# Side-chain changes at the interface between a nanobody and a ParE-like toxin

The target was the ParE-like toxin of a type II ParDE toxin-antitoxin system from Sphingobacterium. The binding site lay mainly across its β-strands and adjoining loops.

Target sequence: MAYTLKLLKRAEDELHHSCEWYDSQKRGLARQFLKELDLQFKFIVKNPELYQIQGQGNLRFSPLKKFPFVVIYWFDEGMKIIYVVSIFHTSREPII

Starting nanobody (VHH): EVQLVESGGGLVQAGGSLRLSCVASGIDISDDPLAWYRQPPGNERDWVATIYEGKTKEADSVKGRFTVSRDNAKNTLYLQMNSLEPEDTATYYCWDVQHIIWGQGTLVTVSS

Computed backbone of the complex, before any changes:
């Protein structure tokens, strides 16, 4: 595998919070969310430059299809690392 | 107030050295991926170097001449620039990926 994907602190906290919320809403919903997110991470690893840079700081935005979230990441080609900065719920105020 | 402040830029002759500092205030940058970018006059910002988890990588154009480092006790990122060339002339910016914040930049001018 040429690229490593890393979740930064904010993204880890957001993922945990979102899974707890979905678990509280309906059995199996958090699992569906995690499955789609994992597929999106794999897609980003295969195509790290596919999504256009938006906002400040060379960040890229990869939206999920079935859940109202965007994976916000920085592709550090030199280090061969994809840093997931946020797993952002689209109805909240953007961090950028 | 949360900010990153670069310093250490200036005018230097080709072959010389400079050390840039980026001091963070209002945030702790100790475990963050940190990067240096530079913007040559009239050009886009280019990646220069990254430090994360004790590992560093520098762009091919500066490899062997520039070294990125950090001092967590001082909440500071450094860039040691040796064997400077006129094409290294740029405004240098530090970037904290975790906090999504840039510094305001420090100008480096390398004359022949």
């Amino acid at each position: 595998m040429a690229y490593t994907l890393k979740l930064l602190k904010r993204a880890e906290d957001e993922l945990h919070h979102s899974c707890e919320w979905y678990d509280s809403q309906k059995r199996g919903l958090a699992r569906q969310f995690l499955k789609e997110l994992d597929l999106q991470f794999k897609f980003i690893v295969k195509n790290p430059e596919l999504y256009q840079i938006q906002g400040q700081g060379n960040l890229r935005f990869s939206p999920l299809k079935k859940f109202p979230f965007v994976v916000i990441y920085w592709f550090d080609e030199g280090m061969k690392i994809i840093y997931v900065v946020s797993i952002f719920h689209t109805s909240r105020e953007p961090i950028i | 107030e949360v900010q990153l402040v670069e310093s250490g830029g200036g005018l230097v002759q080709a072959g010389g050295s400079l050390r840039l500092s980026c001091v963070a205030s209002g945030i702790d940058i100790s475990d963050d991926p940190l990067a240096w970018y530079r913007q040559p006059p009239g050009n886009e910002r280019d990646w220069v170097a990254t430090i994360y988890e004790g590992k560093t990588k520098e762009a091919d154009s500066v490899k062997g001449r520039f070294t990125v480092s950090r001092d967590n006790a001082k909440n500071t990122l450094y860039l040691q620039m040796n064997s400077l060339e006129p094409e290294d002339t740029a405004t240098y910016y530090c970037w904290d990926v975790q906090h999504i914040i840039w510094g305001q930049g420090t100008l480096v001018t390398v004359s022949s």

Residues were numbered sequentially along each chain, without an antibody numbering scheme. The toxin presented a largely nonpolar surface formed by Trp74, Tyr83 and Val85 on strands and Leu8, Leu59 and Met79 on loops, with polar partners in Lys6, Asn58 and Asp76.

All structures and shifts in binding were computed predictions, and none was checked by experiment. Each round made one change to the incumbent, the best design up to that point, which was retained unless a variant outperformed it.

## Round 1: E53Q

Glu53 in the binder's CDR2, which formed a salt bridge with toxin Lys6, was replaced by its neutral counterpart, glutamine. The change was predicted to be harmless but offered no advantage and was not kept. Gln53 only grazed Lys6, suggesting that the charge pair contributed little, as is common where water competes for charged groups.

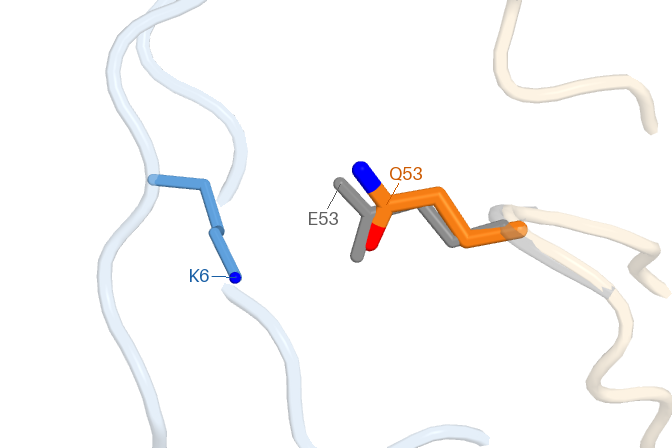
E53Q beside toxin Lys6, with the old side chain in gray, the new one in orange and the target residue in blue. Each close-up shows one of several predicted models, with close polar atoms joined by dashes; the text follows the consensus of the predictions, so the two can differ.

## Round 2: Q98W

Gln98 in CDR3 rested against toxin Leu8 and was exchanged for tryptophan. The calculation strongly disfavored the variant. No reliable binding arrangement emerged, so the cause was uncertain, although the indole may have been too bulky for this position.

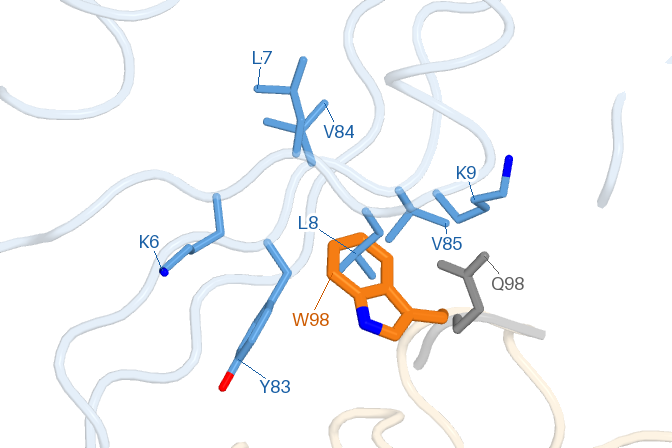
Q98W overlaid on the earlier design's pose, near toxin Leu8, Lys9, Tyr83 and Val85.

## Round 3: Y52L

Leucine replaced Tyr52, a CDR2 residue that lay against toxin Tyr83. The predicted effect was strongly negative, and the complex could not be modelled with confidence. A branched aliphatic side chain was probably a poor substitute for a flat ring against an aromatic partner.

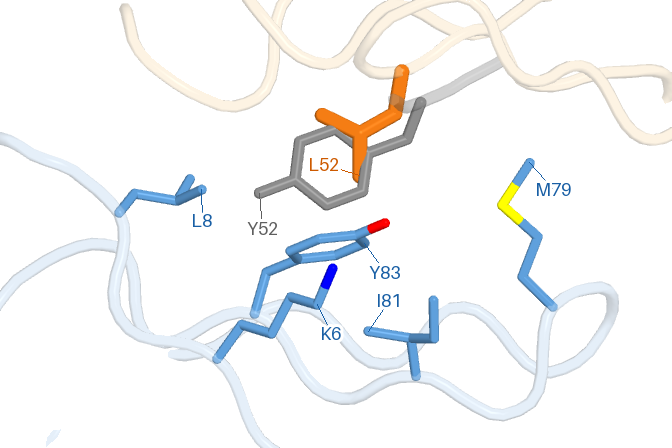
Y52L with toxin Met79, Ile81 and Tyr83 among the surrounding residues.

## Round 4: W95N

Trp95 in CDR3, which contacted toxin Gly57 and Trp74, became asparagine. This was predicted to diminish binding. Asn95 still met Trp74 but no longer reached Gly57, while binder Val97 gained contact with toxin Tyr83 and binder Trp102 with toxin Trp74. These additions apparently could not make up for the broad indole surface.

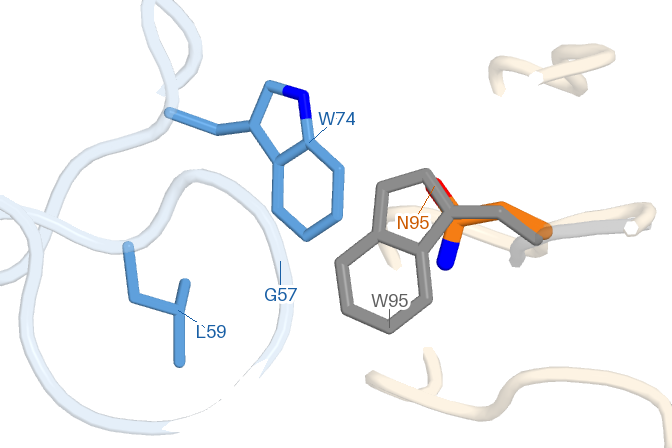
W95N alongside toxin Gly57, Leu59 and Trp74.

## Round 5: Q98E

Binder Gln98, lying against toxin Leu8, was changed to the similarly sized but negatively charged glutamate. The variant outperformed the starting design in silico and became the incumbent.

Glu98 retained the Leu8 contact, packed against toxin Lys9 and formed hydrogen bonds to the backbone of Lys9 and Arg10, both in a helix. A carboxylate is a strong acceptor for backbone NH groups, which probably explained the gain. The positive charge of these toxin residues may also have helped, although no salt bridge to them appeared.

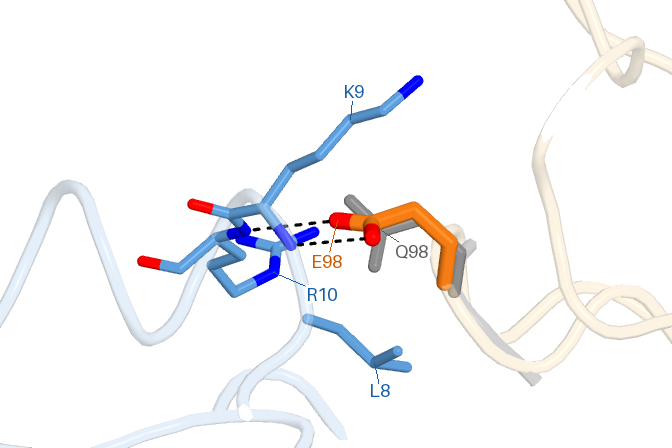
Q98E beside toxin Leu8, Lys9 and Arg10.

## Round 6: T56P

Thr56 in CDR2, which only brushed toxin Met79, was replaced by proline. The change was predicted to be harmful. Pro56 made no persistent contact with the toxin, and binder Glu98 lost its packing against toxin Leu8. Proline restricts the backbone and removes an NH group, so it may have distorted CDR2 and shifted how the nanobody sat.

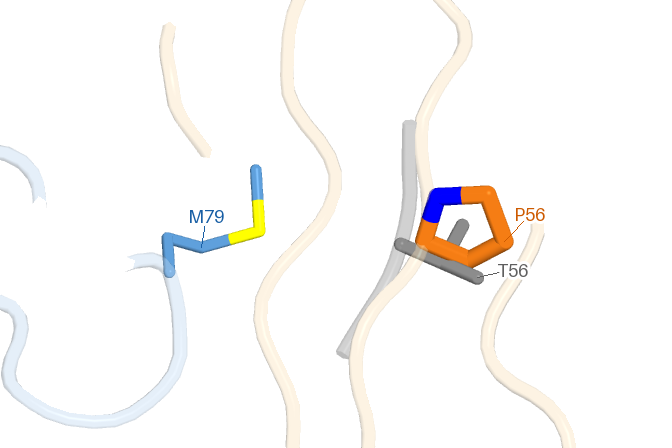
T56P shown with toxin Met79.

## Round 7: V97P

Val97 in CDR3, which in the incumbent touched toxin Leu8 and Trp74, was replaced by proline. This was predicted to boost binding greatly, and the change was carried forward together with Glu98.

Pro97 touched the same toxin residues, while binder Thr50 lost a contact with Trp74, so the contacts alone did not explain the gain. One possibility is that the ring held CDR3 in a conformation suited to the site while still supplying a compact nonpolar surface.

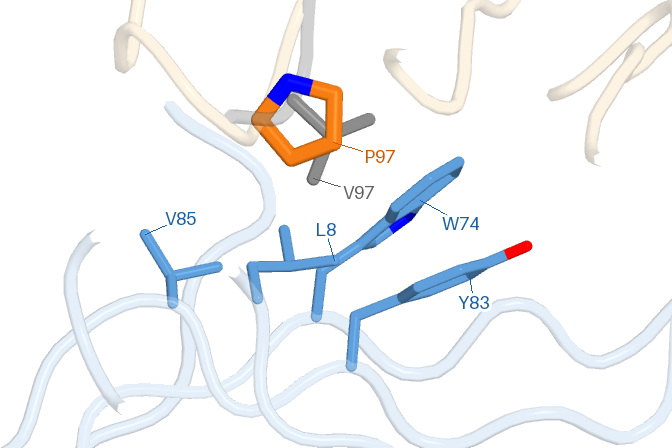
V97P among toxin Leu8, Trp74, Tyr83 and Val85.

## Round 8: Y52G

Binder Tyr52 was changed to glycine, removing the side chain that met toxin Tyr83. The variant underperformed in silico. Gly52 made only marginal contact with toxin Met79. Nearby, binder Glu53 gained packing against toxin Ile81 and a hydrogen bond to Tyr83, and binder Lys55 settled against Met79. The loop seemed to adjust without fully compensating, and both substitutions pointed to the value of the ring at position 52.

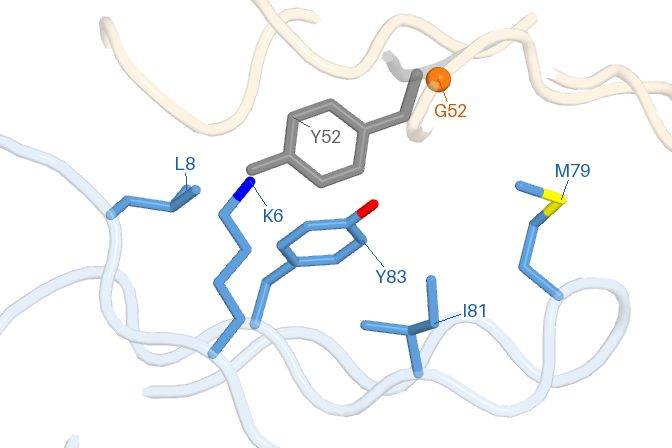
Y52G near toxin Lys6, Leu8, Met79, Ile81 and Tyr83.

## Round 9: E98Q

Binder Glu98, which lay against toxin Leu8 and Lys9 and bonded to the backbone of Lys9 and Arg10, was returned to glutamine. The predicted effect was negative, so glutamate stayed. Gln98 preserved the packing and the Lys9 hydrogen bond but lost the bond to Arg10. This supported the inference that the carboxylate itself mattered, even with Pro97 in place.

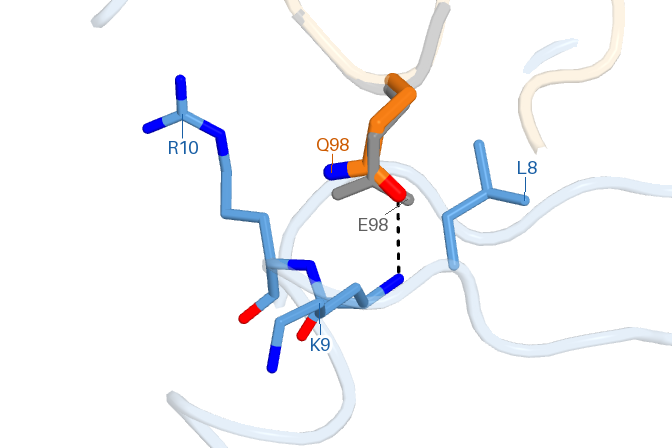
E98Q next to toxin Leu8, Lys9 and Arg10.

## Round 10: W95S

Serine was substituted for binder Trp95, which by now contacted toxin Asn58, Leu59 and Trp74. The change was predicted to diminish binding sharply, and no dependable pose was obtained. Like asparagine in an earlier background, this small polar residue presumably left uncovered the nonpolar surface that the indole had occupied.

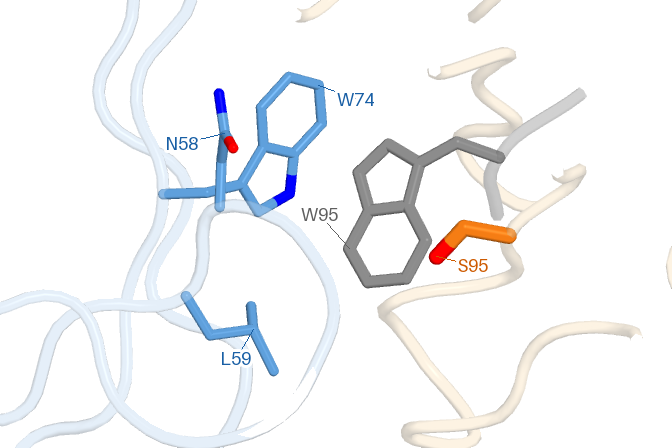
W95S with toxin Asn58, Leu59 and Trp74.

## Round 11: K55R

Lys55 in CDR2, in glancing contact with toxin Met79, became arginine, preserving the positive charge. The predicted effect was neutral, and the incumbent kept lysine. Arg55 packed more fully against Met79, but this extra contact seemed to be worth little.

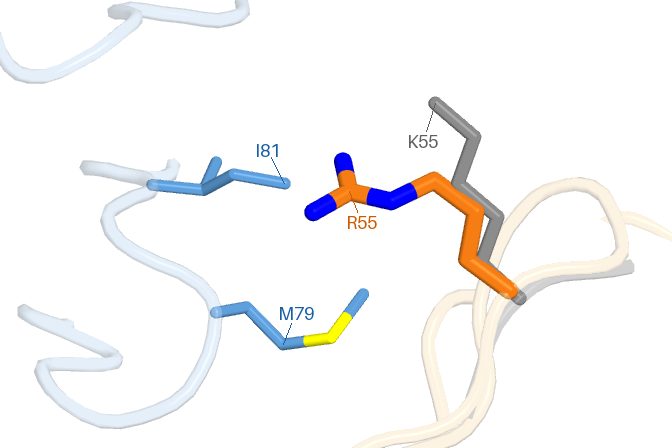
K55R near toxin Met79 and Ile81.

## Round 12: P97I

Binder Pro97, set against toxin Leu8 and Trp74, was exchanged for isoleucine. The variant underperformed by a wide margin in silico and could not be placed confidently on the toxin. Isoleucine is β-branched like the original valine but larger, so the loss of the ring's constraint and the added bulk may both have counted.

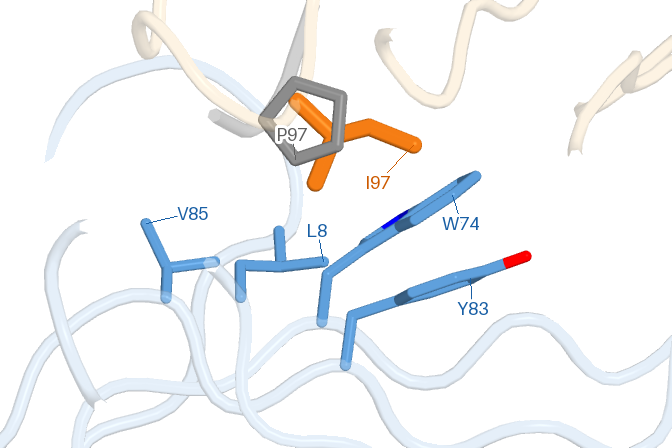
P97I surrounded by toxin Leu8, Trp74, Tyr83 and Val85.

## Round 13: K57R

Arginine replaced Lys57, a CDR2 residue lying along the toxin loop at Gly78 and Met79. The calculation disfavored the change. Arg57 kept both partners, and binder Tyr52 gained contact with toxin Ile81, so the contacts offered no explanation for the decline.

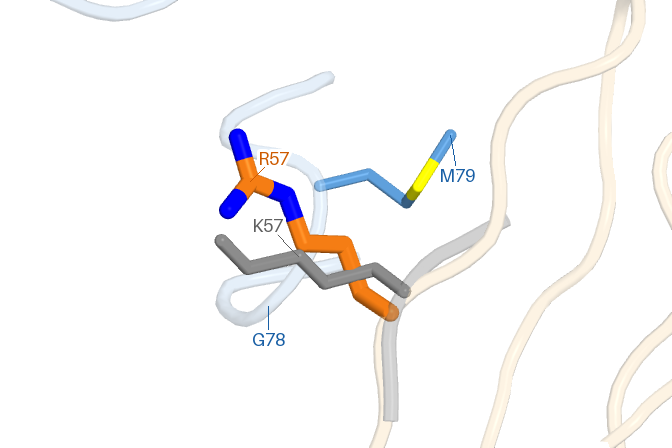
K57R beside toxin Gly78 and Met79.

## Round 14: I100L

Ile100 in CDR3, which touched toxin Arg10 and Val85, was changed to its isomer leucine. This was predicted to be very harmful. Leu100 remained against Val85 but lost Arg10. Since size and hydrophobicity hardly differed, the position of the branch probably determined whether the side chain could span the toxin's helix and strand.

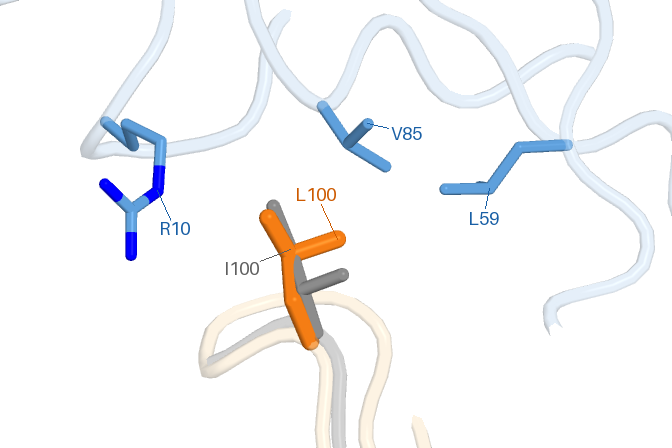
I100L with toxin Arg10, Leu59 and Val85.

## Round 15: P33Q

Pro33 in CDR1 sat against toxin Leu8 and Tyr83 and was replaced by glutamine. The predicted effect was large and negative, with no trustworthy model of the complex. A longer, polar side chain may have suited this nonpolar patch poorly, and CDR1 may also have lost useful rigidity.

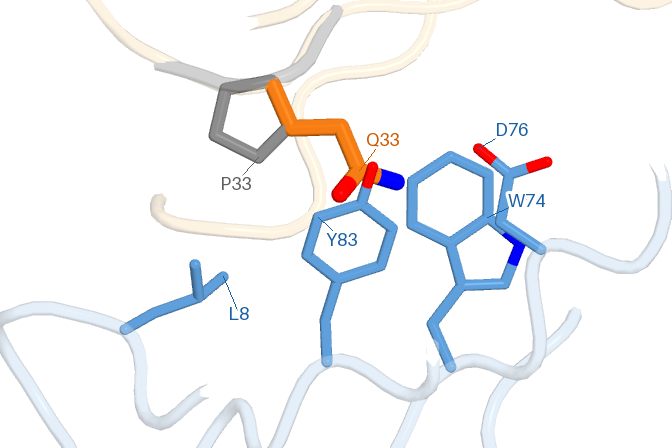
P33Q superimposed on the earlier design's pose, with toxin Leu8, Trp74, Asp76 and Tyr83.

## Round 16: P97F

Phenylalanine took the place of binder Pro97, the neighbor of toxin Leu8 and Trp74. The calculation strongly disfavored it and left the binding arrangement unresolved. Although the surrounding toxin surface was rich in aromatic residues, there was probably too little room for another large ring, and proline's constraint was again absent.

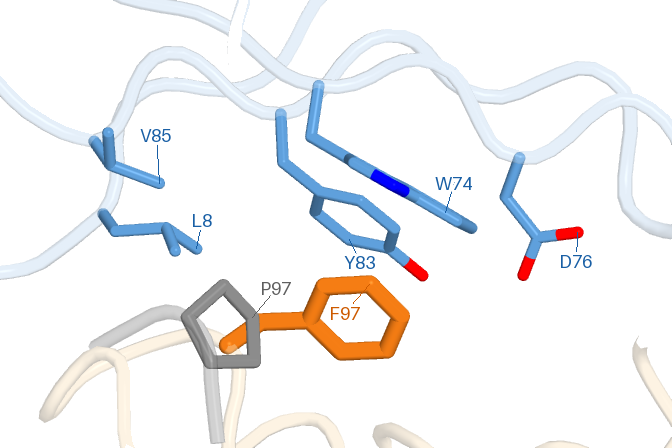
P97F near toxin Leu8, Trp74, Asp76, Tyr83 and Val85.

## Round 17: P97K

Binder Pro97 was next changed to lysine, altering the same contact with toxin Leu8 and Trp74. This was predicted to diminish binding severely, and no convincing pose resulted. Burying a charge may have added a penalty, but the similar outcomes with isoleucine and phenylalanine suggested that size and backbone geometry were the shared problems.

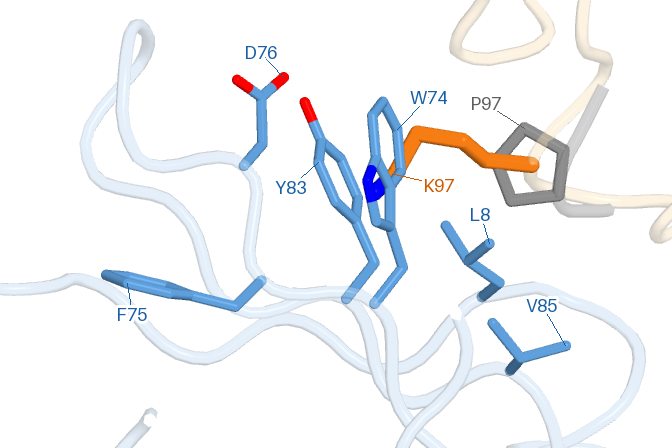
P97K laid over the earlier design's pose, with toxin residues including Leu8, Trp74, Asp76 and Tyr83.

## Round 18: A35L

Ala35 in CDR1, whose methyl group met toxin Trp74, was enlarged to leucine. The variant markedly underperformed in silico, and its position on the toxin was uncertain. Alanine probably already filled the available space, so a larger side chain would have held the surfaces apart.

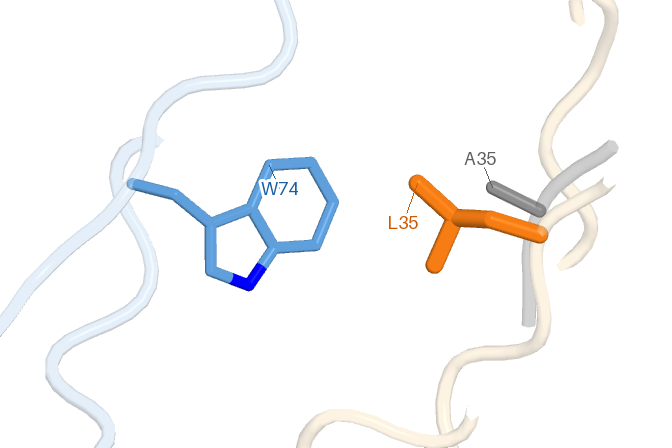
A35L beside toxin Trp74.

## Round 19: P33R

Arginine was introduced in place of binder Pro33, which contacted toxin Leu8 and Tyr83. The change was predicted to be highly harmful and yielded no reliable complex. Together with the glutamine result, this suggested that long, flexible polar residues fitted poorly here, whether or not they were charged.

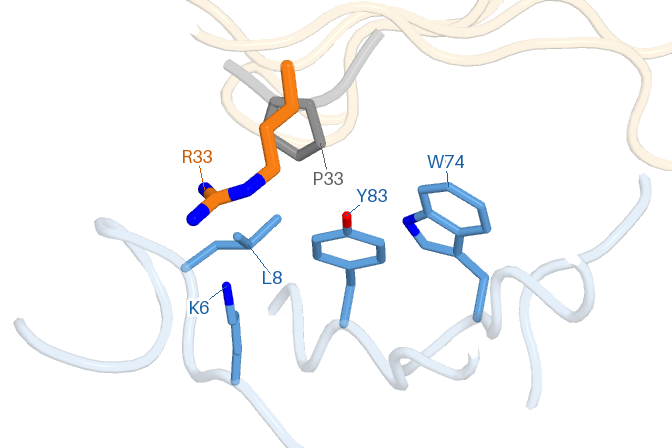
P33R with toxin Lys6, Leu8, Trp74 and Tyr83.

## The final design and the preferences of the site

The best design was the incumbent established in round 7, carrying Q98E and V97P. It far outperformed the starting nanobody in silico, and its interface was modelled with confidence.

Final sequence: EVQLVESGGGLVQAGGSLRLSCVASGIDISDDPLAWYRQPPGNERDWVATIYEGKTKEADSVKGRFTVSRDNAKNTLYLQMNSLEPEDTATYYCWDPEHIIWGQGTLVTVSS

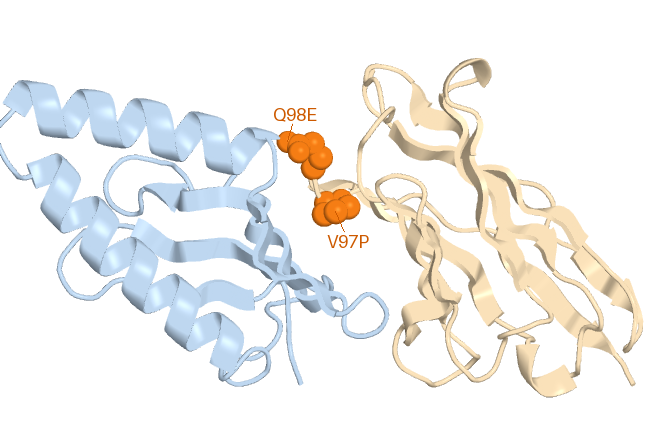
The final complex, with the toxin in pale blue, the nanobody in pale orange and the side chains changed by V97P and Q98E as orange spheres.

The predictions favored compact binder residues against toxin Leu8, Trp74 and Tyr83: proline at positions 33 and 97 and alanine at 35. Around these, they favored broad aromatic side chains, with Trp95 against toxin Asn58, Leu59 and Trp74, and Tyr52 against toxin Tyr83. At the toxin helix, they preferred a carboxylate at binder position 98 to accept backbone hydrogen bonds from Lys9 and Arg10, and isoleucine at 100 to reach both Arg10 and Val85.

The modelled interface also included hydrogen bonds from binder Tyr37 to toxin Asn58 and Trp74 and from binder Thr50 to toxin Asp76, along with packing by framework Trp47 and Trp102, but these positions were never varied. Binder positions 53 and 55 tolerated conservative changes without benefit.

The calculations argued against enlarging binder residues 33, 35 or 97, removing the rings at 52 or 95, and placing tryptophan at 98 or proline at 56. Even the conservative I100L and K57R were disfavored. Overall, the predictions favored a closely fitted, probably rigid nonpolar center, flanked by aromatic rings and by an acidic side chain directed at the helix backbone.